A nanobody against the Fe-S cluster assembly protein HesB

The starting design was a 124-residue nanobody, modelled against HesB from Microbispora. Every structure and every effect on binding described here was a prediction, at best an informed guess, and nothing was measured. Numbering runs sequentially along each chain, without an antibody scheme.

Target: MLTLTDRAVQAIRDLMVGEYLPKRAGLRISALPGEAAGLEFSLVSAPSPGDEVLDRSDVRVFLEPEAAGLLRDRTLDVHTGPGGRPTFQFTPES

Starting design: QVQLVESGGSLVQPGGSLRLSCAASGRTFSRYTMGWFRQAPGKEREFVAAIDSLLGIINYADSAKGRFTLSRDNTKNTVYLQMNSLKPDDTAVYYCAAREFEVRRPPGRSEYYWGQGTQVTVSS

The nanobody sat across the target strand running from Leu39 to Val44. In its CDR2, Leu54, Leu55 and Ile57 gathered around the target's Phe41, while Asn59 hydrogen-bonded to the backbone of target Leu39. In CDR3, Arg99 formed a salt bridge with target Glu40, and Glu102 and Val103 made backbone hydrogen bonds with target Leu43. Arg31 of CDR1 paired with target Glu19. Each variant was made from, and compared with, the best design so far, called the template. All replacements were in the nanobody.

1. The first variant, Leu54 to Asp with Asn59 to Leu, scored far below the template. No reliable pose emerged. Leu54 had rested on the target's Phe41, Ser42 and Leu43, a largely nonpolar spot where a carboxylate would be costly to bury. Leucine at 59 could not repeat the asparagine's side-chain hydrogen bond to the target backbone. Either change could have been responsible.

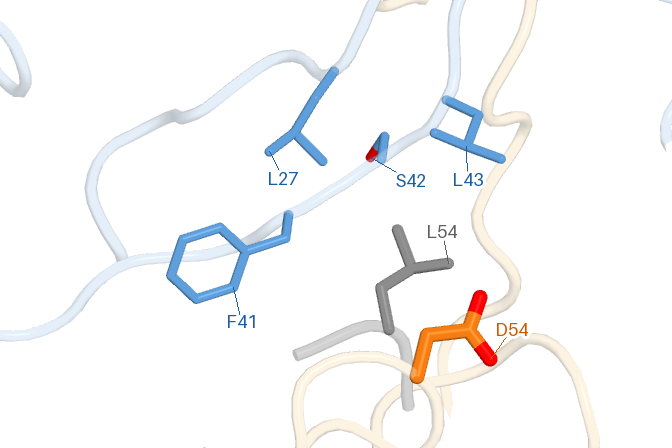
Leu54 to Asp, laid onto the template's pose near target Phe41, Ser42 and Leu43, with the old side chain gray, the new one orange and target residues blue. Each close-up shows one of several predicted models, with close polar atoms joined by dashes; the discussion ignores those that don't recur across predictions.

2. Leu54 to Tyr and Ile57 to Phe together scored below the template, and the model could not place the binder with confidence. Both original side chains had touched target Phe41, with Ile57 also reaching Phe88 and Phe90. Two added rings may have crowded that shared surface, though this did not show that either was unsuitable alone.

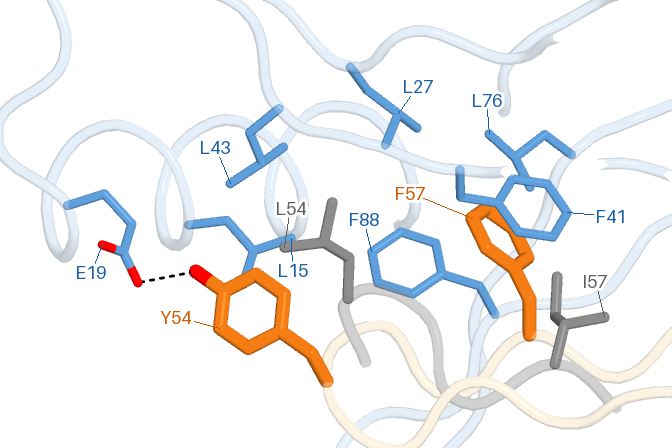
Ile57 to Phe and Leu54 to Tyr, with target Leu15, Phe41, Leu43 and Phe88 among the residues drawn.

3. With Ile57 to Val and Pro107 to Arg, the design again scored lower. Its pose was uncertain. Valine offered one carbon fewer to the target's three phenylalanines. Pro107 had only grazed target Ser48, but proline restrains a backbone, so its loss may have loosened CDR3.

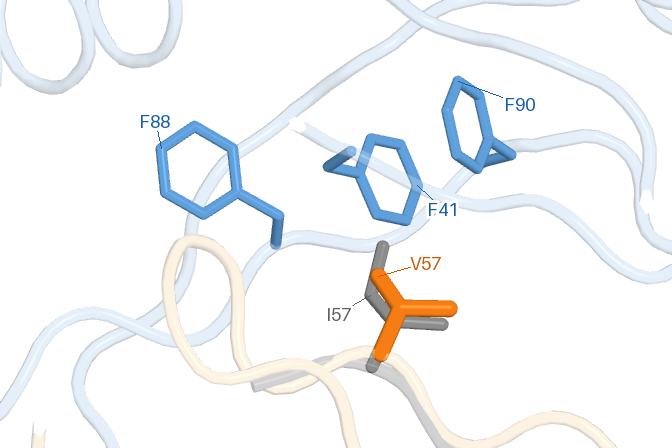
Ile57 to Val beside target Phe41, Phe88 and Phe90.

4. Arg99 to Lys, paired with Phe101 to Asp, scored beneath the template and gave no dependable complex. Arg99 had both bridged to target Glu40 and hydrogen-bonded to the backbone of Phe41. Lysine kept the charge but lacked the broad guanidinium group that can serve two partners. Aspartate, meanwhile, put a charge where a ring had lain against target Leu43.

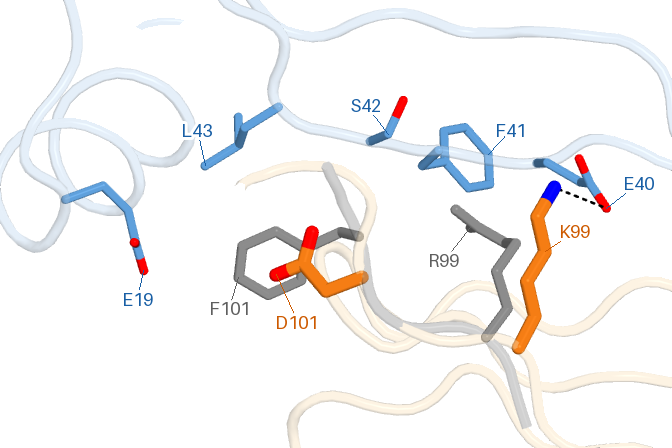
Arg99 to Lys and Phe101 to Asp near target Glu19, Glu40, Phe41 and Leu43.

5. A variant combining Gly56 to Asn, Ile57 to Tyr and Arg104 to Gly scored above the template. Gly56 had made no lasting contact, whereas Asn56 leaned on target Arg85 and hydrogen-bonded to Thr87. Tyr57 kept target Phe41 and Phe90 and exchanged Phe88 for Leu39. Position 104 gave up a hydrogen bond to the backbone of target Tyr20, and as glycine used its own backbone to bond with Leu43 and Ser45, perhaps because it could lie closer to the strand. The binder's Ser53 and Leu55 gained backbone hydrogen bonds to target Arg85 and Phe88 respectively, while its Phe101 left target Leu43. Credit could not be divided, and all three replacements entered the new template.

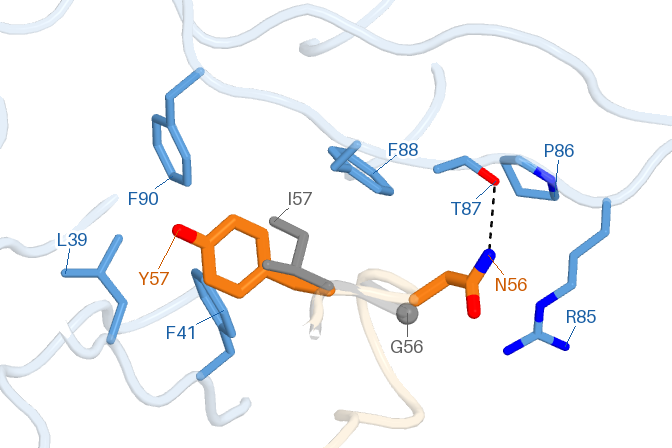
Ile57 to Tyr and Gly56 to Asn, with target Leu39, Phe41, Arg85, Thr87 and Phe90 among the residues drawn.

6. Leu54 to Ile and Arg105 to His produced a design that scored below this template. Ile54 met target Leu15 instead of Phe41, Ser42 and Leu43, and the binder's Phe101 settled against Phe41 and Leu43. Position 105 was marginal before and after, with histidine just brushing target Ser45. The binder's Ser53 lost its bond to target Arg85. The rearrangement around Phe41 may have been a poor trade.

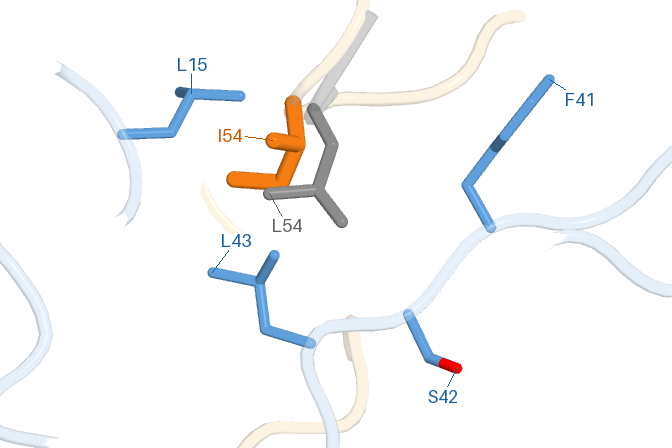
Leu54 to Ile with target Leu15, Phe41, Ser42 and Leu43.

7. Leu55 to Lys with Tyr57 to Leu scored well below the template, leaving no trustworthy pose. Leu55 had nestled among the target's Leu27, Phe41 and Phe88, which offered nothing to balance a lysine's charge. Leu57 remained hydrophobic but lacked the flat ring that had spanned target Leu39, Phe41 and Phe90.

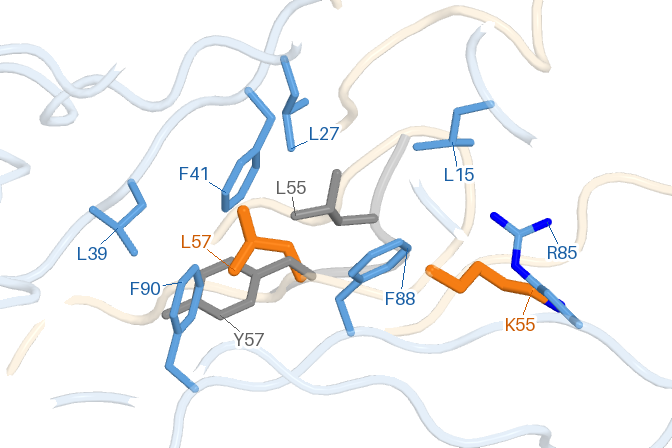
Tyr57 to Leu and Leu55 to Lys, laid onto the template's pose near target Leu27, Leu39, Phe41, Phe88 and Phe90.

8. The combination of Asn56 to Gly, Tyr57 to Thr and Val103 to Pro also scored far lower. The binder's placement became uncertain. Glycine removed the side chain that had met target Arg85 and Thr87, and threonine was probably too short to cover the tyrosine's hydrophobic patch. Val103 had lain against target Glu19 and Leu21, and proline there may have distorted the backbone next to the binder's Gly104.

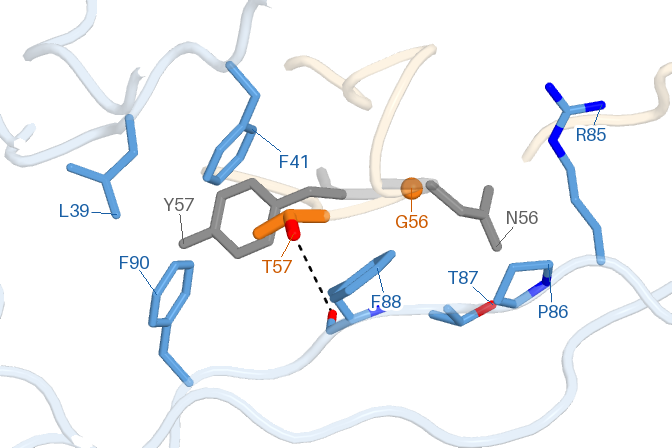
Tyr57 to Thr and Asn56 to Gly near target Phe41, Arg85, Thr87 and Phe90.

9. Ser53 to Pro, Tyr57 to Ile and Arg99 to Ile gave a variant that scored far beneath the template, with no convincing pose. Isoleucine at 99 could not form the salt bridge to target Glu40, and proline may have disturbed the backbone at 53, which had bonded to target Arg85. Ile57 had been compatible with the starting pose, so the other two were the likelier causes.

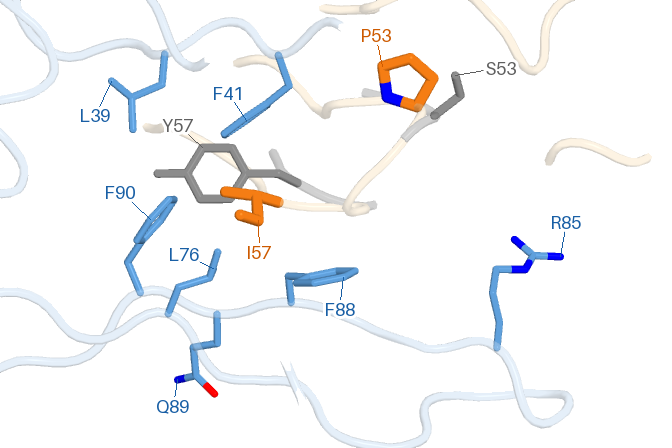
Tyr57 to Ile and Ser53 to Pro near target Leu39, Phe41, Arg85 and Phe90.

10. Leu54 to Val, Leu55 to Lys and Tyr57 to His scored much lower as a set. No settled pose was found. All three original side chains had touched target Phe41; now one was shorter, one charged and one a smaller, more polar ring. Lys55 had appeared in variant 7 too, suggesting that charge suited this patch poorly, although it was never tried alone.

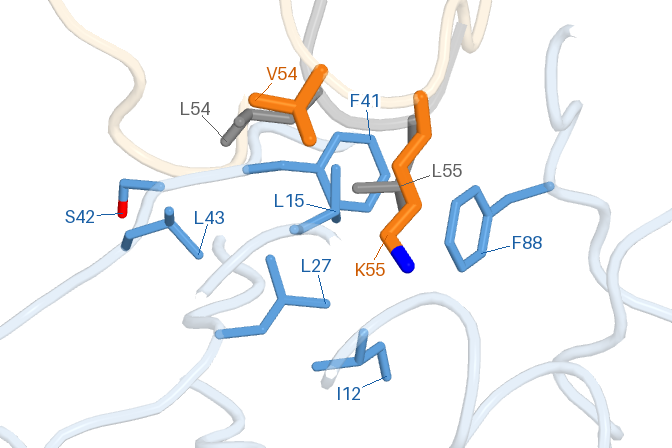
Leu55 to Lys and Leu54 to Val, laid onto the template's pose near target Leu27, Phe41, Leu43 and Phe88.

11. After Arg31 to Phe and Arg105 to Leu, the design scored far below the template. The model lost confidence in the pose. Yet in this template Arg31 had no persistent contact, and Arg105 only skimmed target Ser42, Leu43 and Val44, so the contacts did not explain the drop. Possibly the acidic target favored keeping some positive charge nearby.

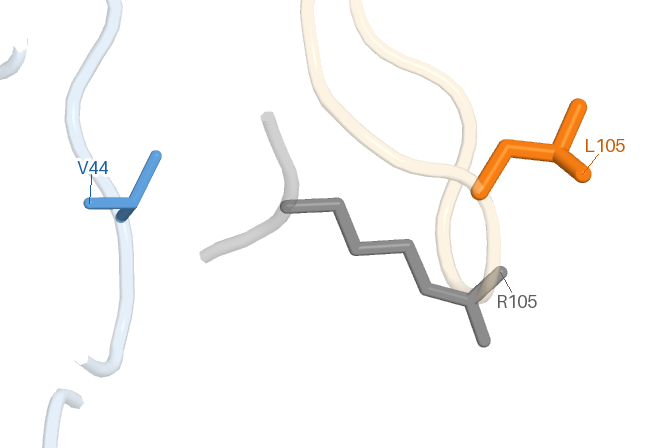
Arg105 to Leu, laid onto the template's pose beside target Val44.

12. Leu54 to Ile, this time with Phe101 to Val, scored higher than the template. Ile54 held target Phe41 and Leu43, and Val101 rested on Ser42, where the phenylalanine had made only a glancing contact with Phe41. The binder's Asp52 gained a hydrogen bond to the Phe41 backbone, and its Arg99 and Pro107 reached target Pro33 and Glu40 respectively. The backbone bonds from binder Ser53 and Leu55 disappeared. Since Ile54 had also been in variant 6, its effect seemed to depend on its companion; perhaps the smaller residue at 101 left it room. Both replacements were carried forward.

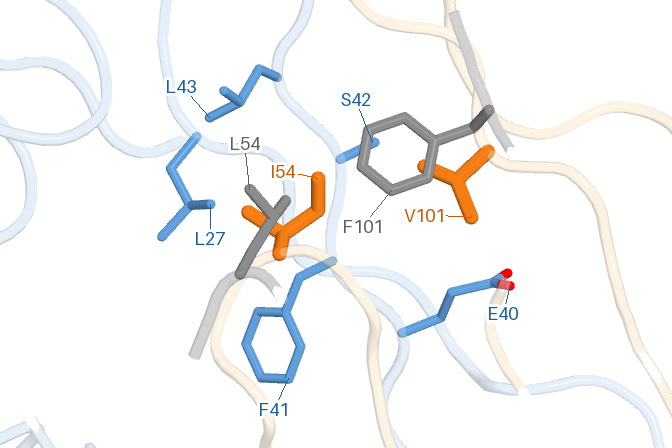
Leu54 to Ile and Phe101 to Val with target Glu40, Phe41, Ser42 and Leu43.

13. Gly104 to Thr together with Ser110 to Asp scored far below the new template. Thr104 made no steady contact, so the backbone bonds to target Leu43 and Ser45 were gone. Position 110 stayed clear of the target before and after. The binder's Asp52 also lost its bond to target Phe41, and its Arg99 and Tyr112 lost contacts with target Pro33. A branched side chain probably hindered the close approach that glycine allowed, though the added negative charge may have contributed.

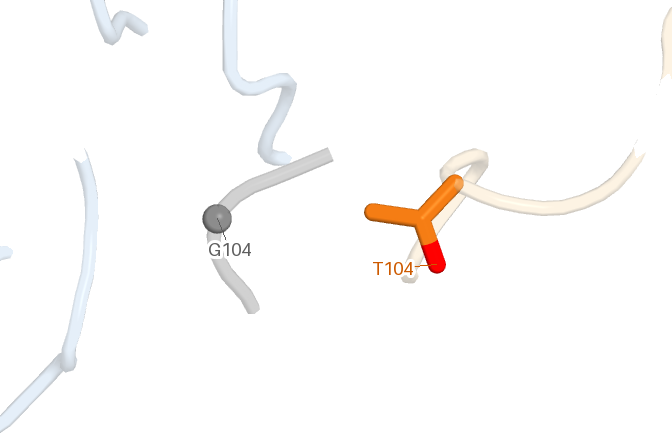
Gly104 to Thr, with the template laid onto the variant's pose and no target residue near enough to draw.

14. A variant with Arg31 to His and Asn59 to Leu scored a long way below the template. In this template Arg31 had a salt bridge to target Glu19, which histidine hardly reached. Leu59 touched target Leu39 but gave up the hydrogen bond to its backbone and the contacts with Leu32 and Gly38. The pose shifted, taking binder Ile54 off target Phe41 and binder Tyr57 off Leu39. The two polar links may have kept the hydrophobic contacts aligned.

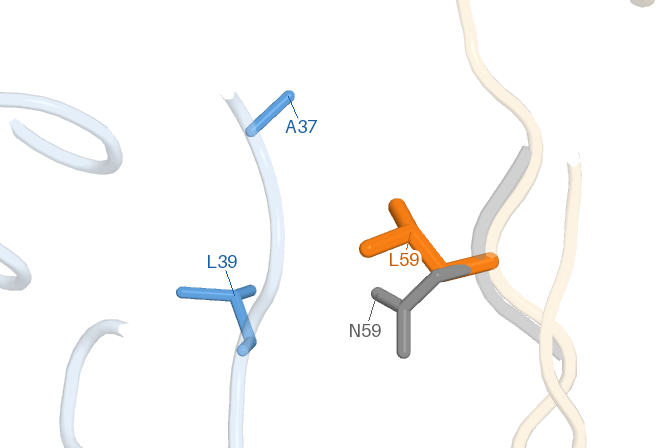
Asn59 to Leu near target Ala37 and Leu39, with the template laid onto the variant's pose.

15. Ile54 to Val and Arg105 to Ile scored above the template. Valine kept the contacts with target Phe41 and Leu43, and Ile105, much like the arginine, only brushed Leu43 and Val44. The binder's Thr33 gained a hydrogen bond to target Glu40, while its Pro107 lost contact with that residue. The new bond may have helped, but the contacts explained little else. Both replacements were kept, and Val54 now looked an unlikely sole cause of the drop in variant 10.

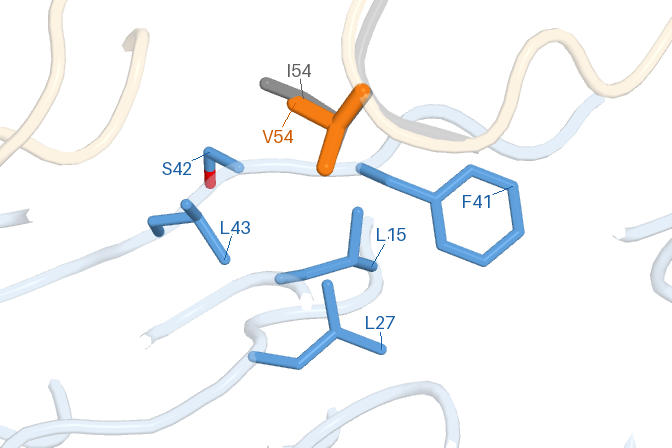
Ile54 to Val with target Leu15, Leu27, Phe41, Ser42 and Leu43.

16. Thr33 to Pro, Asn59 to Gly and Tyr112 to Asp scored far under the template, and no credible pose remained. Each removed a hydrogen-bonding side chain: Thr33 had bonded to target Glu40, Asn59 to the Leu39 backbone, and Tyr112 to the backbone of target Pro33, against which it also lay. Their separate costs could not be told apart.

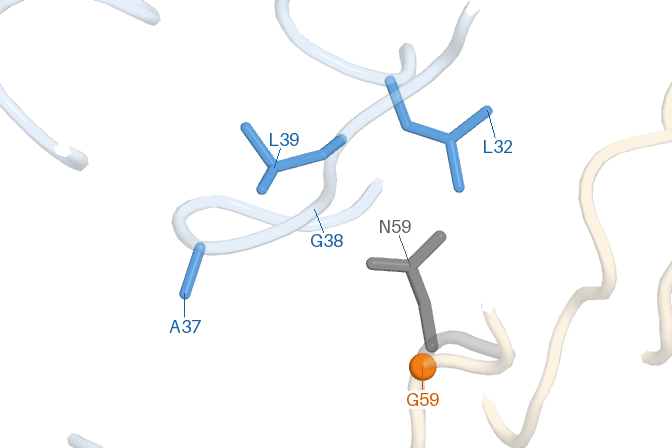
Asn59 to Gly, laid onto the template's pose near target Leu32, Ala37, Gly38 and Leu39.

Variant 15 was the best design overall. It scored far above the start, with a confidently predicted interface, and differed from it by Val54, Asn56, Tyr57, Val101, Gly104 and Ile105.

Final design: QVQLVESGGSLVQPGGSLRLSCAASGRTFSRYTMGWFRQAPGKEREFVAAIDSVLNYINYADSAKGRFTLSRDNTKNTVYLQMNSLKPDDTAVYYCAAREVEVGIPPGRSEYYWGQGTQVTVSS

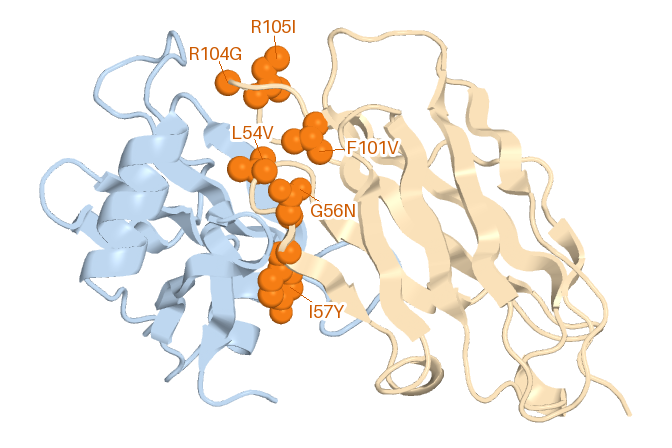
The final complex, with the target pale blue, the binder pale orange and side chains that differ from the start as orange spheres.

What the predictions favored against this target was a hydrophobic CDR2 centered on the target's Phe41: a compact aliphatic side chain at binder position 54, leucine at 55 toward target Leu27 and Phe88, and tyrosine at 57 toward target Phe90. In CDR3 they favored a small hydrophobic residue at 101 and glycine at 104, whose backbone bonded to target Leu43 and Ser45. Polar partners framed this core, with binder Arg99 and Thr33 on target Glu40, Arg31 on Glu19, and Asp52, Asn59 and Tyr112 on the target backbone at Phe41, Leu39 and Pro33 respectively. The modelled results argued against charge at 54 or 55, a branched residue at 104, and giving up Arg31, Asn59 or Arg99. Because every replacement came with others, these preferences rested on combinations rather than on single changes.